The target is a winged helix-turn-helix transcriptional regulator from Kitasatospora purpeofusca.

Target sequence: MTRSQAARTNVCGVTAVVAVIDGRWKTSLLWLLESGPQRPAEIRRRLPGLSEKVLTQALREMESDGLVHREVHDVLPLKTVYSLTDFGRRLCDALGPVSDLGHERLDRMTAERAEQAEQAVEAERAAQAGPSVS

Starting nanobody, numbered sequentially along the chain: QVQLQESGGGLVQAGGSLRLSCAVSGSTSRILILDWYRQAPGKQRELVASLFMRSIPSYADSVKGRFTITRDNAKNTVYLQMNSLKPEDTAVYYCHAKTARVSPSGEALDYWGQGTQVTVSS

The predicted pose of the binder on its target:
């Protein structure tokens, strides 16, 4: 079952939306395109580890799902530019509060890891100093 | 409104290190991209390092392995650690922020700092 097929068979609107943004790169692509139209080279520069093949496939799927629009400028050299469709923009707007909540969670996780690392350093220093009489 | 203030530039010998800071203030919740750009005299401004969505770093080929972009969320500050500096790294370095759309009908916005000079002597 493809992601598009899963979206068509679900009765929940949230599940249908999740199906078209599922995968490692599509949410990042949505947010990058929220900042304006992008050429593939510009996208890859900001998303290290994203190969040309994977990018092309992800953009093709997003175009098929109505999230992005592909425009080819026929001046030399030829340029392909991707932008959000009206639906893609509305999806980003709807995901804004979700992104805010996600950032709140990520900030807590970062603070907890830093605290745990600091506690581990202090415990190691105490162990190296030997037993305290206080 | 977003305000950006760079600091940490200066004169350093080749092979040395500097750390640039960019203090970010104002309405920061919609910032998607925080960048460092640089512009050498007579050249076009070029992207040096980028931090996308607070966590995804990327670098120009000319600085990979030498420069590191990081963020301190508690201080709302972005850093550029520059190691193994070369004379060709001499430039004015600019902090840049790009937002998501601020409203359904609005546009994404670009904000620039005033720049900080980095000079690398041989």
């Amino acid at each position: 079952m493809t992601r598009s097929q899963a979206a068509r068979t679900n009765v929940c609107g949230v599940t249908a939306v999740v199906a078209v943004i599922d995968g490692r790169w599509k949410t990042s692509l949505l947010w990058l395109l929220e900042s304006g139209p992008q050429r593939p080279a510009e996208i890859r520069r900001r998303l290290p580890g994203l190969s040309e093949k994977v990018l092309t496939q992800a953009l093709r799927e997003m175009e098929s799902d109505g999230l992005v629009h592909r425009e080819v400028h026929d001046v030399l050299p030829l340029k392909t530019v991707y932008s959000l469709t009206d639906f893609g923009r509305r999806l980003c707007d709807a995901l804004g509060p979700v992104s805010d909540l996600g950032h709140e969670r990520l900030d807590r996780m970062t603070a907890e890891r830093a605290e745990q690392a600091e506690q581990a350093v202090e415990a190691e220093r105490a162990a190296q100093a030997g037993p305290s009489v206080s | 409104q977003v305000q950006l203030q760079e600091s940490g530039g200066g004169l350093v010998q080749a092979g040395g290190s500097l750390r640039l800071s960019c203090a970010v203030s104002g309405s920061t919740s919609r910032i998607l991209i925080l960048d460092w750009y640089r512009q050498a005299p007579g050249k076009q401004r070029e992207l040096v390092a980028s931090l996308f969505m607070r966590s995804i770093p990327s670098y120009a080929d000319s600085v990979k392995g030498r420069f590191t972009i990081t963020r301190d969320n508690a201080k709302n500050t972005v850093y550029l650690q520059m190691n193994s500096l070369k004379p060709e790294d001499t430039a004015v370095y600019y902090c840049h922020a790009k937002t998501a759309r601020v409203s359904p009908s609005g546009e994404a916005l670009d904000y620039w700092g005033q720049g900080t000079q980095v000079t690398v002597s041989s």

All structures and effects on binding described here are computed predictions, not laboratory measurements.

The T99Y mutant's predicted grip on the target is about as tight as that of the starting design, which serves as the reference. Binder T99, in CDR3, only grazes target S35, and the larger tyrosine finds no lasting partner. Elsewhere, binder R54 trades a salt bridge with target D107 for a hydrogen bond to target H103, and binder R101 loses its backbone hydrogen bond to target E34. The mutation is not kept.

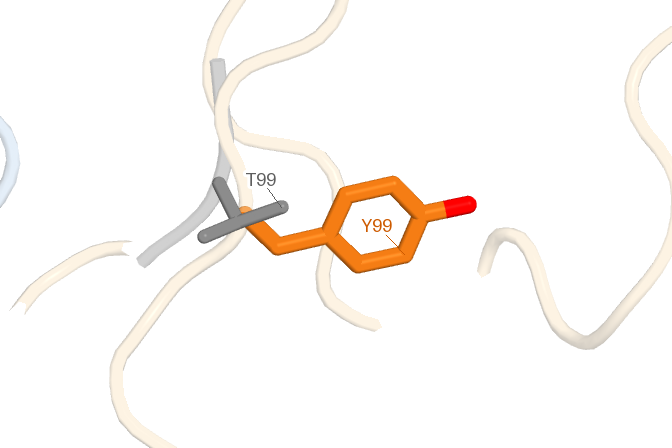
Close-up of T99Y, with the old side chain in gray and the new one in orange; target residues, blue in the close-ups, are too distant to be drawn here. Only one of the repeated predictions is pictured each time, with dashes for its possible hydrogen bonds; the text goes by what most predictions agree on, which may be fewer bonds.

The I33N change seems to hurt predicted binding severely. In the reference, binder I33 in CDR1 rests against target R46, whose side chain has a nonpolar stem beneath its charged tip. With asparagine, the binder can no longer be placed reliably on the target. A small polar amide is probably a poor substitute for the hydrocarbon surface of isoleucine.

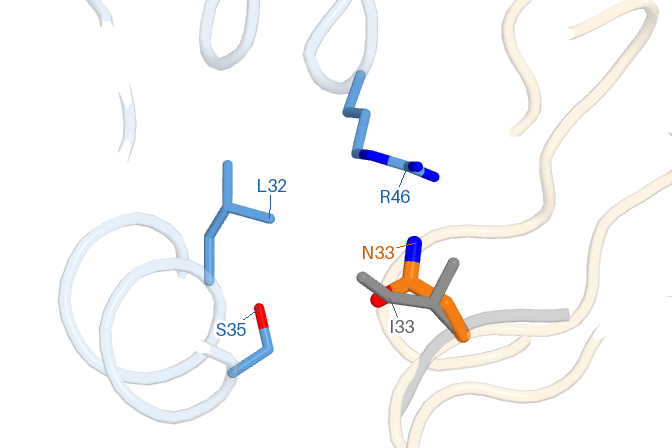
I33N laid onto the reference pose, with target L32, S35 and R46.

For I33Q, the prediction is a probable large impairment of binding. Glutamine is longer than asparagine, yet it too leaves the binding mode uncertain when it replaces the isoleucine beside target R46. The two amides together suggest that the difficulty lies in polarity more than in reach. The reference is unchanged.

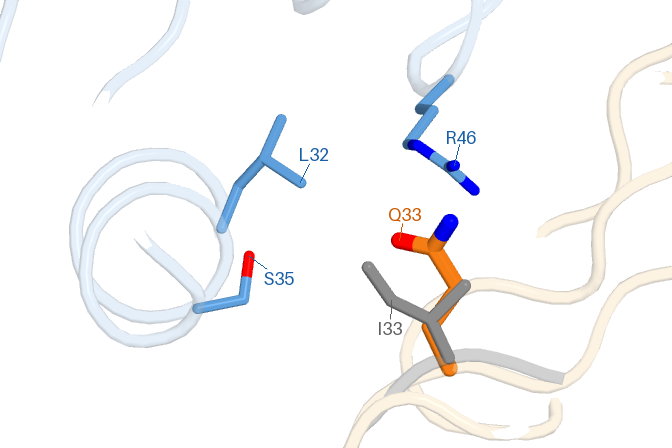
I33Q superimposed on the reference pose, beside target L32, S35 and R46.

Bearing the F52L mutation, the binder is predicted to bind the target more strongly. Binder F52, in CDR2, lies against a largely hydrophobic patch formed by target S28, W31, L32 and L47. Leucine keeps the contacts with target W31 and L32, and the binder's own L32 now meets target S35. The salt bridge from binder R54 to target D107 is lost, as are the backbone-mediated hydrogen bonds from binder K98 to target S35 and from binder R101 to target E34. These contacts do not readily explain the gain, although a smaller aliphatic side chain may fit the patch more comfortably than a rigid ring. The F52L mutant becomes the reference.

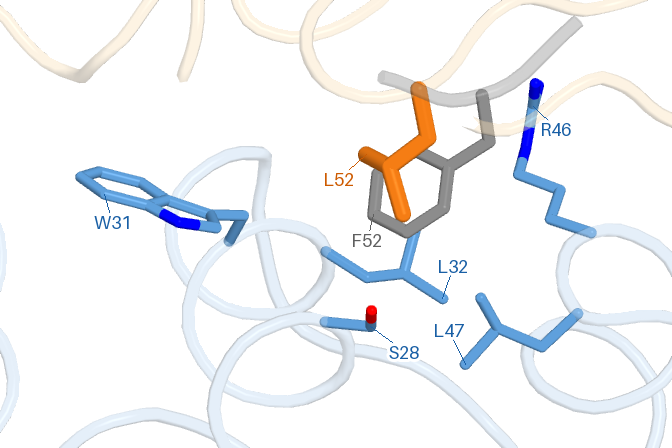
F52L with target S28, W31, L32, R46 and L47.

The K98D mutant's modelled grip is far looser than that of the new reference. Binder K98, in CDR3, lies against target S35, whereas the aspartate mutant has no well-defined position on the target. The mutation both shortens the side chain and reverses its charge, and either could be responsible.

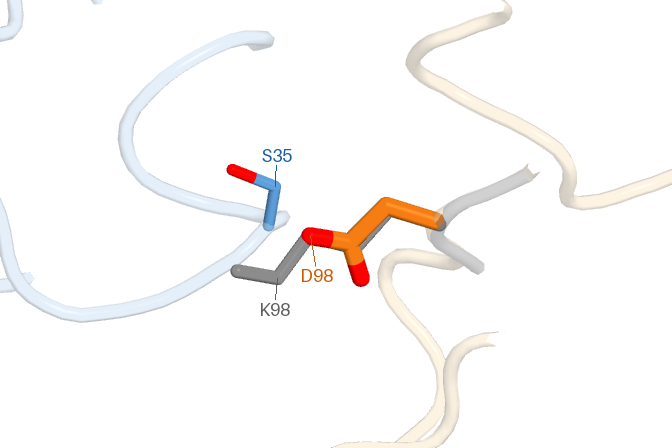
K98D laid onto the reference pose, with target S35.

The L52T change appears to do great harm to predicted binding. Binder L52 contacts target W31 and L32, and with threonine in its place no dependable complex emerges. Threonine is shorter and carries a hydroxyl group, so it probably covers these hydrophobic residues poorly. Leucine is retained.

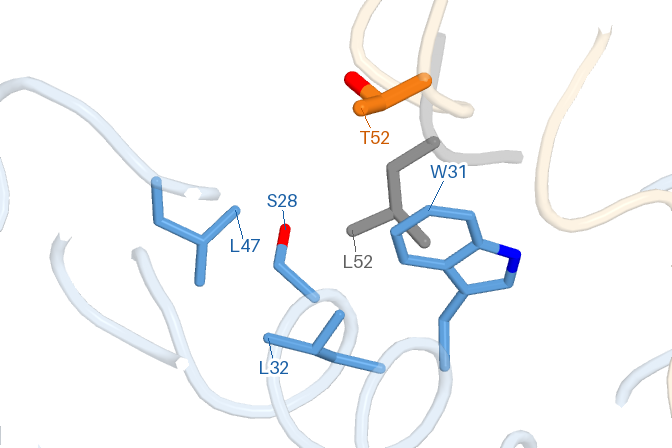
L52T with target S28, W31, L32 and L47.

M53Y is computed to be a probable major impairment. Binder M53, in CDR2, leans on target W31, while its backbone forms a hydrogen bond with target H103. The placement of the tyrosine mutant is uncertain. A flexible methionine may adapt to the tryptophan surface in a way that a bulky ring cannot.

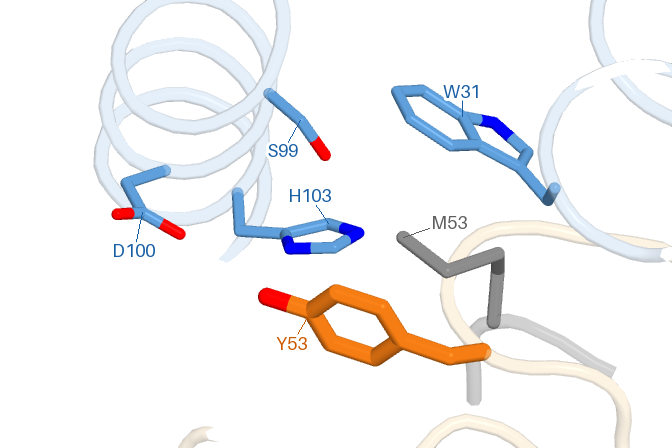
M53Y with target W31, S99, D100 and H103.

With the I33P mutation, the binder is expected to bind much less strongly. The isoleucine that meets target R46 is removed, and no clear docking arrangement remains. Proline is nonpolar, but it has little reach, restricts the backbone and lacks an amide hydrogen, so it may distort CDR1 as well as forfeit the contact.

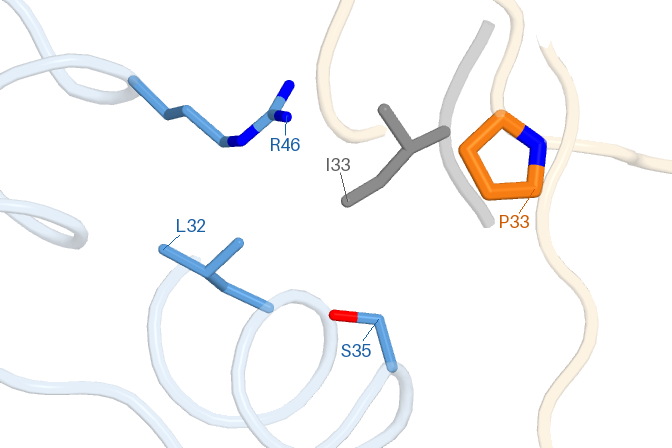
I33P overlaid on the reference pose, with target L32, S35 and R46.

The P104R mutant's predicted hold on the target is much looser than the reference's. Binder P104, in CDR3, only brushes target R89, yet the mutant cannot be positioned with any certainty. Arginine would bring a positive charge near that of target R89, and losing proline may also loosen the loop. The two explanations cannot be separated here.

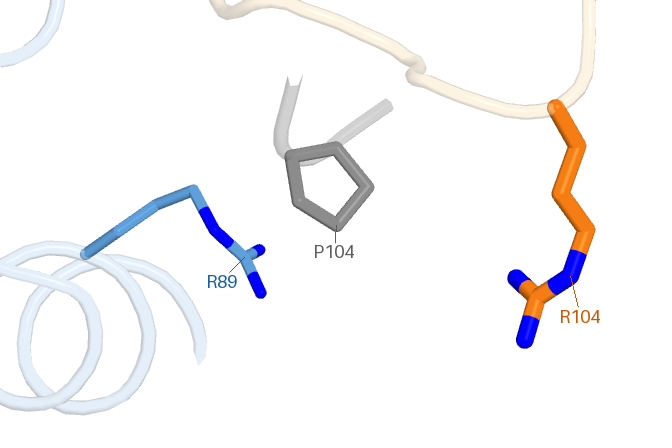
P104R laid onto the reference pose, with target R89.

The R54S change seems to hurt in the prediction. In the current reference, binder R54 in CDR2 forms a salt bridge with target D100 and lies against target H103. Serine loses the salt bridge and makes only glancing contact with the histidine. Both length and positive charge plausibly matter at this acidic part of the target, and arginine stays.

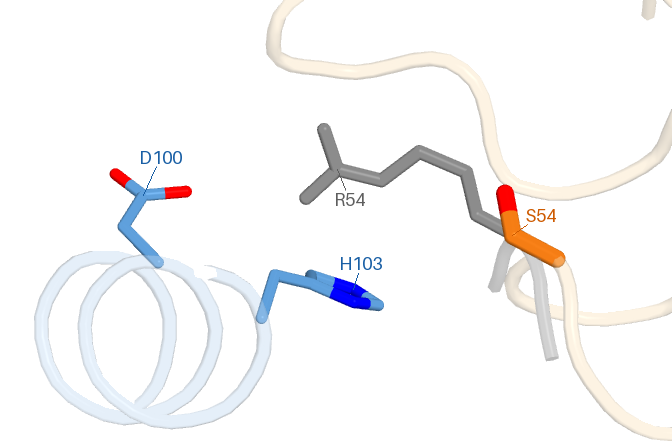
R54S with target D100 and H103.

For D35S, the computed outcome is a probable severe impairment. Binder D35, in CDR1, forms a salt bridge with target R46, and the serine mutant has no convincing bound arrangement. A neutral hydroxyl cannot balance the arginine's charge, which suggests that this ion pair is an anchor of the interface.

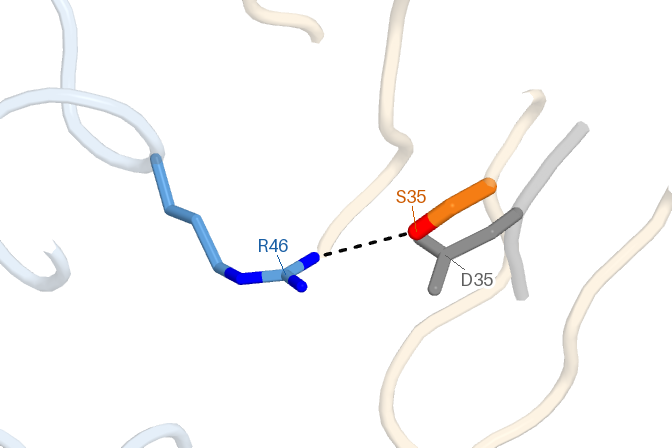
Binder mutation D35S with target R46.

Carrying M53F, the binder is predicted to bind far less strongly. Replacing the methionine beside target W31 again leaves the complex ill defined. Because phenylalanine lacks the hydroxyl of tyrosine and also fares badly, the bulk or rigidity of the ring is the likelier problem in both mutants. The reference still carries F52L alone.

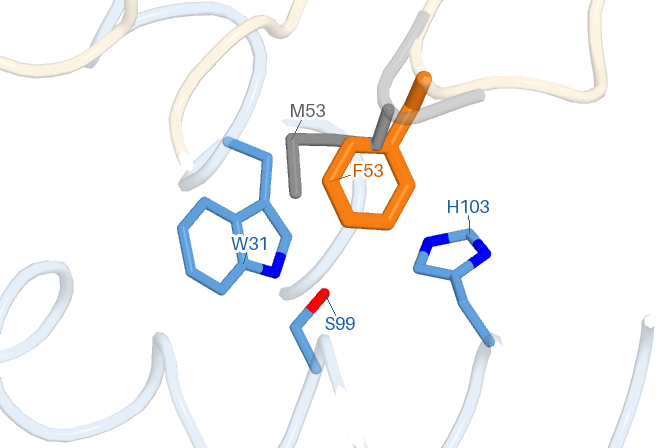
M53F with target W31, S99 and H103.

The I33L mutant's predicted grip on the target is tighter than the reference's. Leucine preserves the contact that isoleucine makes with target R46 and also reaches target S35. Elsewhere, binder R30 comes to rest on target G96, binder K98 regains its hydrogen bond to the backbone of target S35, and the backbone of binder G106 forms a hydrogen bond with target R89. Unlike asparagine, glutamine or proline, leucine keeps both the size and the nonpolar character of isoleucine. Its branch lies one carbon farther from the backbone, which may let CDR1 and its neighbors settle more favorably. The mutant, carrying F52L and I33L, becomes the reference.

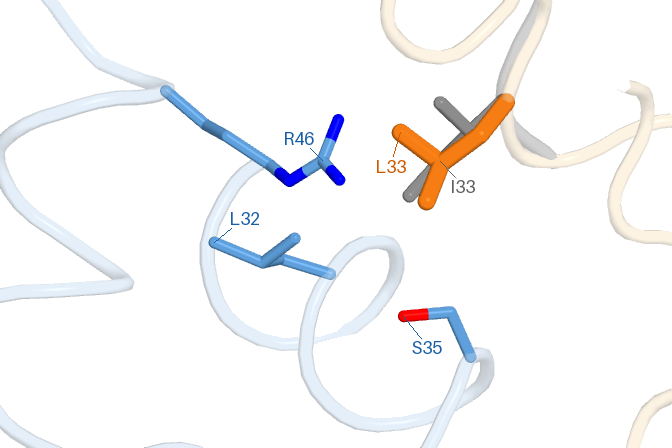
I33L with target L32, S35 and R46.

The L52G change appears to damage modelled binding badly. In this reference, binder L52 touches target S28, W31 and L32, and without its side chain the binder finds no reliable seat. Glycine probably leaves the hydrophobic patch uncovered and makes CDR2 more flexible. Taken with phenylalanine and threonine, it points to a preference for a medium-sized nonpolar residue.

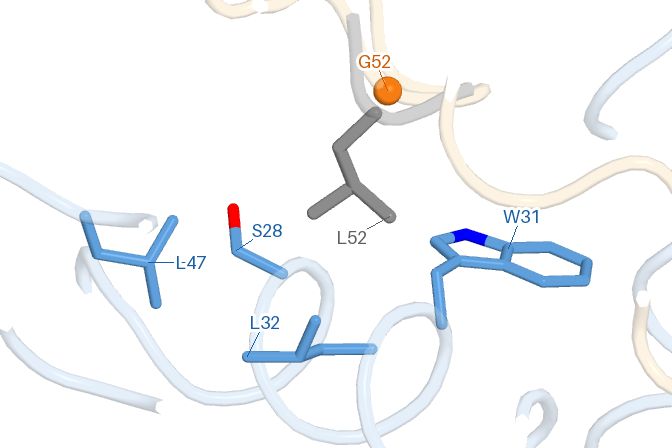
L52G with target S28, W31, L32 and L47.

S58N is predicted to be a probable large setback for binding. Binder S58, in CDR2, sits against target R46 and P48, where a target helix gives way to a loop. With asparagine, the orientation of the binder is unresolved. Both residues are polar, so a lack of room for the larger amide is a plausible cause.

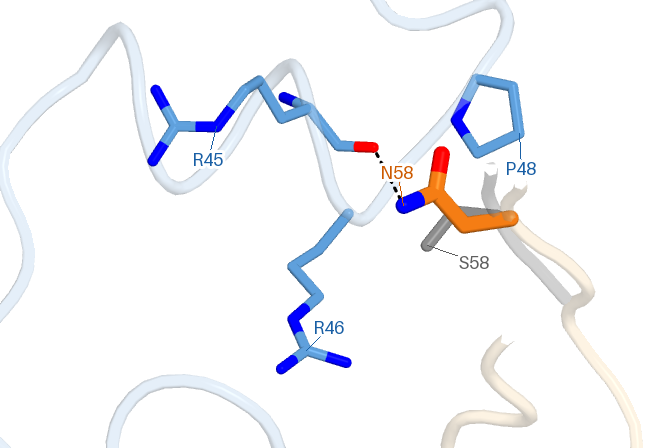
S58N with target R45, R46 and P48.

Bearing K98L, the binder is expected to bind the target much less strongly. Binder K98 both lies against target S35 and donates a hydrogen bond to its backbone, and the leucine mutant yields no trustworthy complex. Leucine offers a nonpolar surface but, like aspartate, lacks the reach and the amino group of lysine. Those features are probably what the position needs.

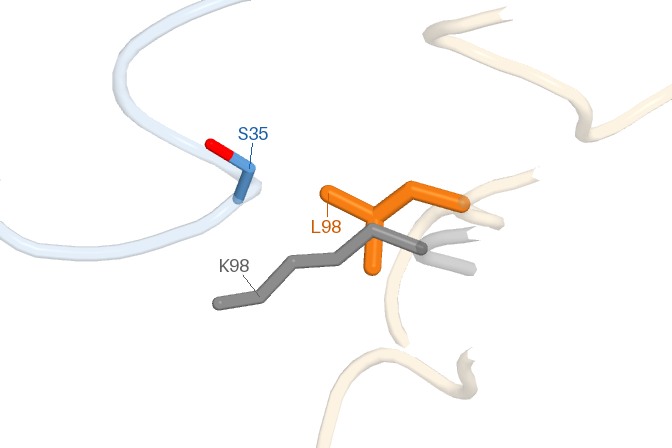
K98L superimposed on the reference pose, with target S35.

The G106D mutant's computed grip is looser than that of the reference. The backbone of binder G106, in CDR3, forms a hydrogen bond with target R89. Although aspartate could in principle pair with that arginine, it makes no persistent target contact, and the hydrogen bond between binder framework residue N73 and target D107 also disappears. Glycine may permit a loop shape that aspartate disfavors. The mutation is not kept.

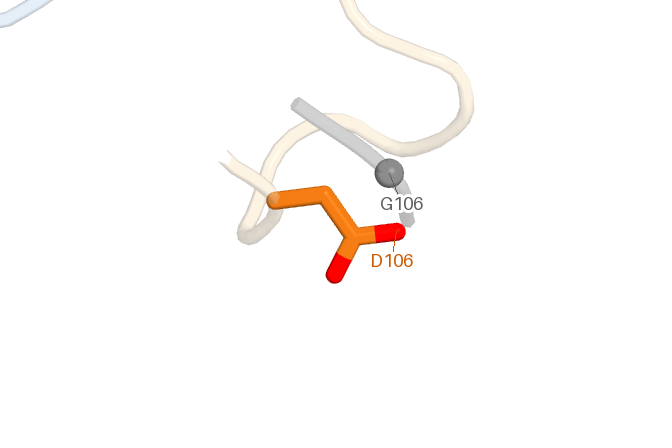
G106D, with no target residue near enough to be drawn.

The best design overall carries I33L and F52L. It is predicted to bind far better than the starting nanobody, and its interface is modelled with confidence.

Final sequence: QVQLQESGGGLVQAGGSLRLSCAVSGSTSRILLLDWYRQAPGKQRELVASLLMRSIPSYADSVKGRFTITRDNAKNTVYLQMNSLKPEDTAVYYCHAKTARVSPSGEALDYWGQGTQVTVSS

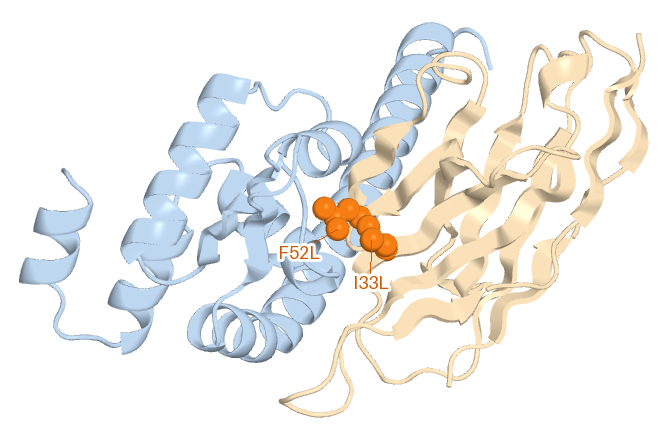
The whole final complex, with the target in pale blue, the binder in pale orange and the side chains that differ from the start, L33 and L52, as orange spheres.

The predictions favor a binder that fits closely around target W31 and R46. At the hydrophobic patch around target W31, binder position 52 does best with leucine: phenylalanine is less favorable, and threonine and glycine are far worse. Binder position 53 favors flexible methionine over either aromatic residue tried. Around target R46, the preferred binder residues are an aliphatic side chain at 33, with leucine ahead of isoleucine, an aspartate at 35 for the salt bridge, and a small serine at 58. Binder S50 also forms a hydrogen bond with this arginine, although no mutant tests its importance.

Beyond these patches, the predictions favor long, positively charged binder side chains at 98, where lysine reaches the backbone of target S35, and at 54, where arginine meets target H103 near the acidic D100 and D107. Near target R89, they favor keeping binder P104 and G106, both of which bond to it through their backbones in the final design. The changes to avoid are amides or proline at binder position 33, small residues at 52, rings at 53, added bulk at 58, loss of the charges at 35, 54 and 98, and charged replacements for the CDR3 proline and glycine. Both predicted gains come from modest changes in the shape of nonpolar side chains that already touch the target.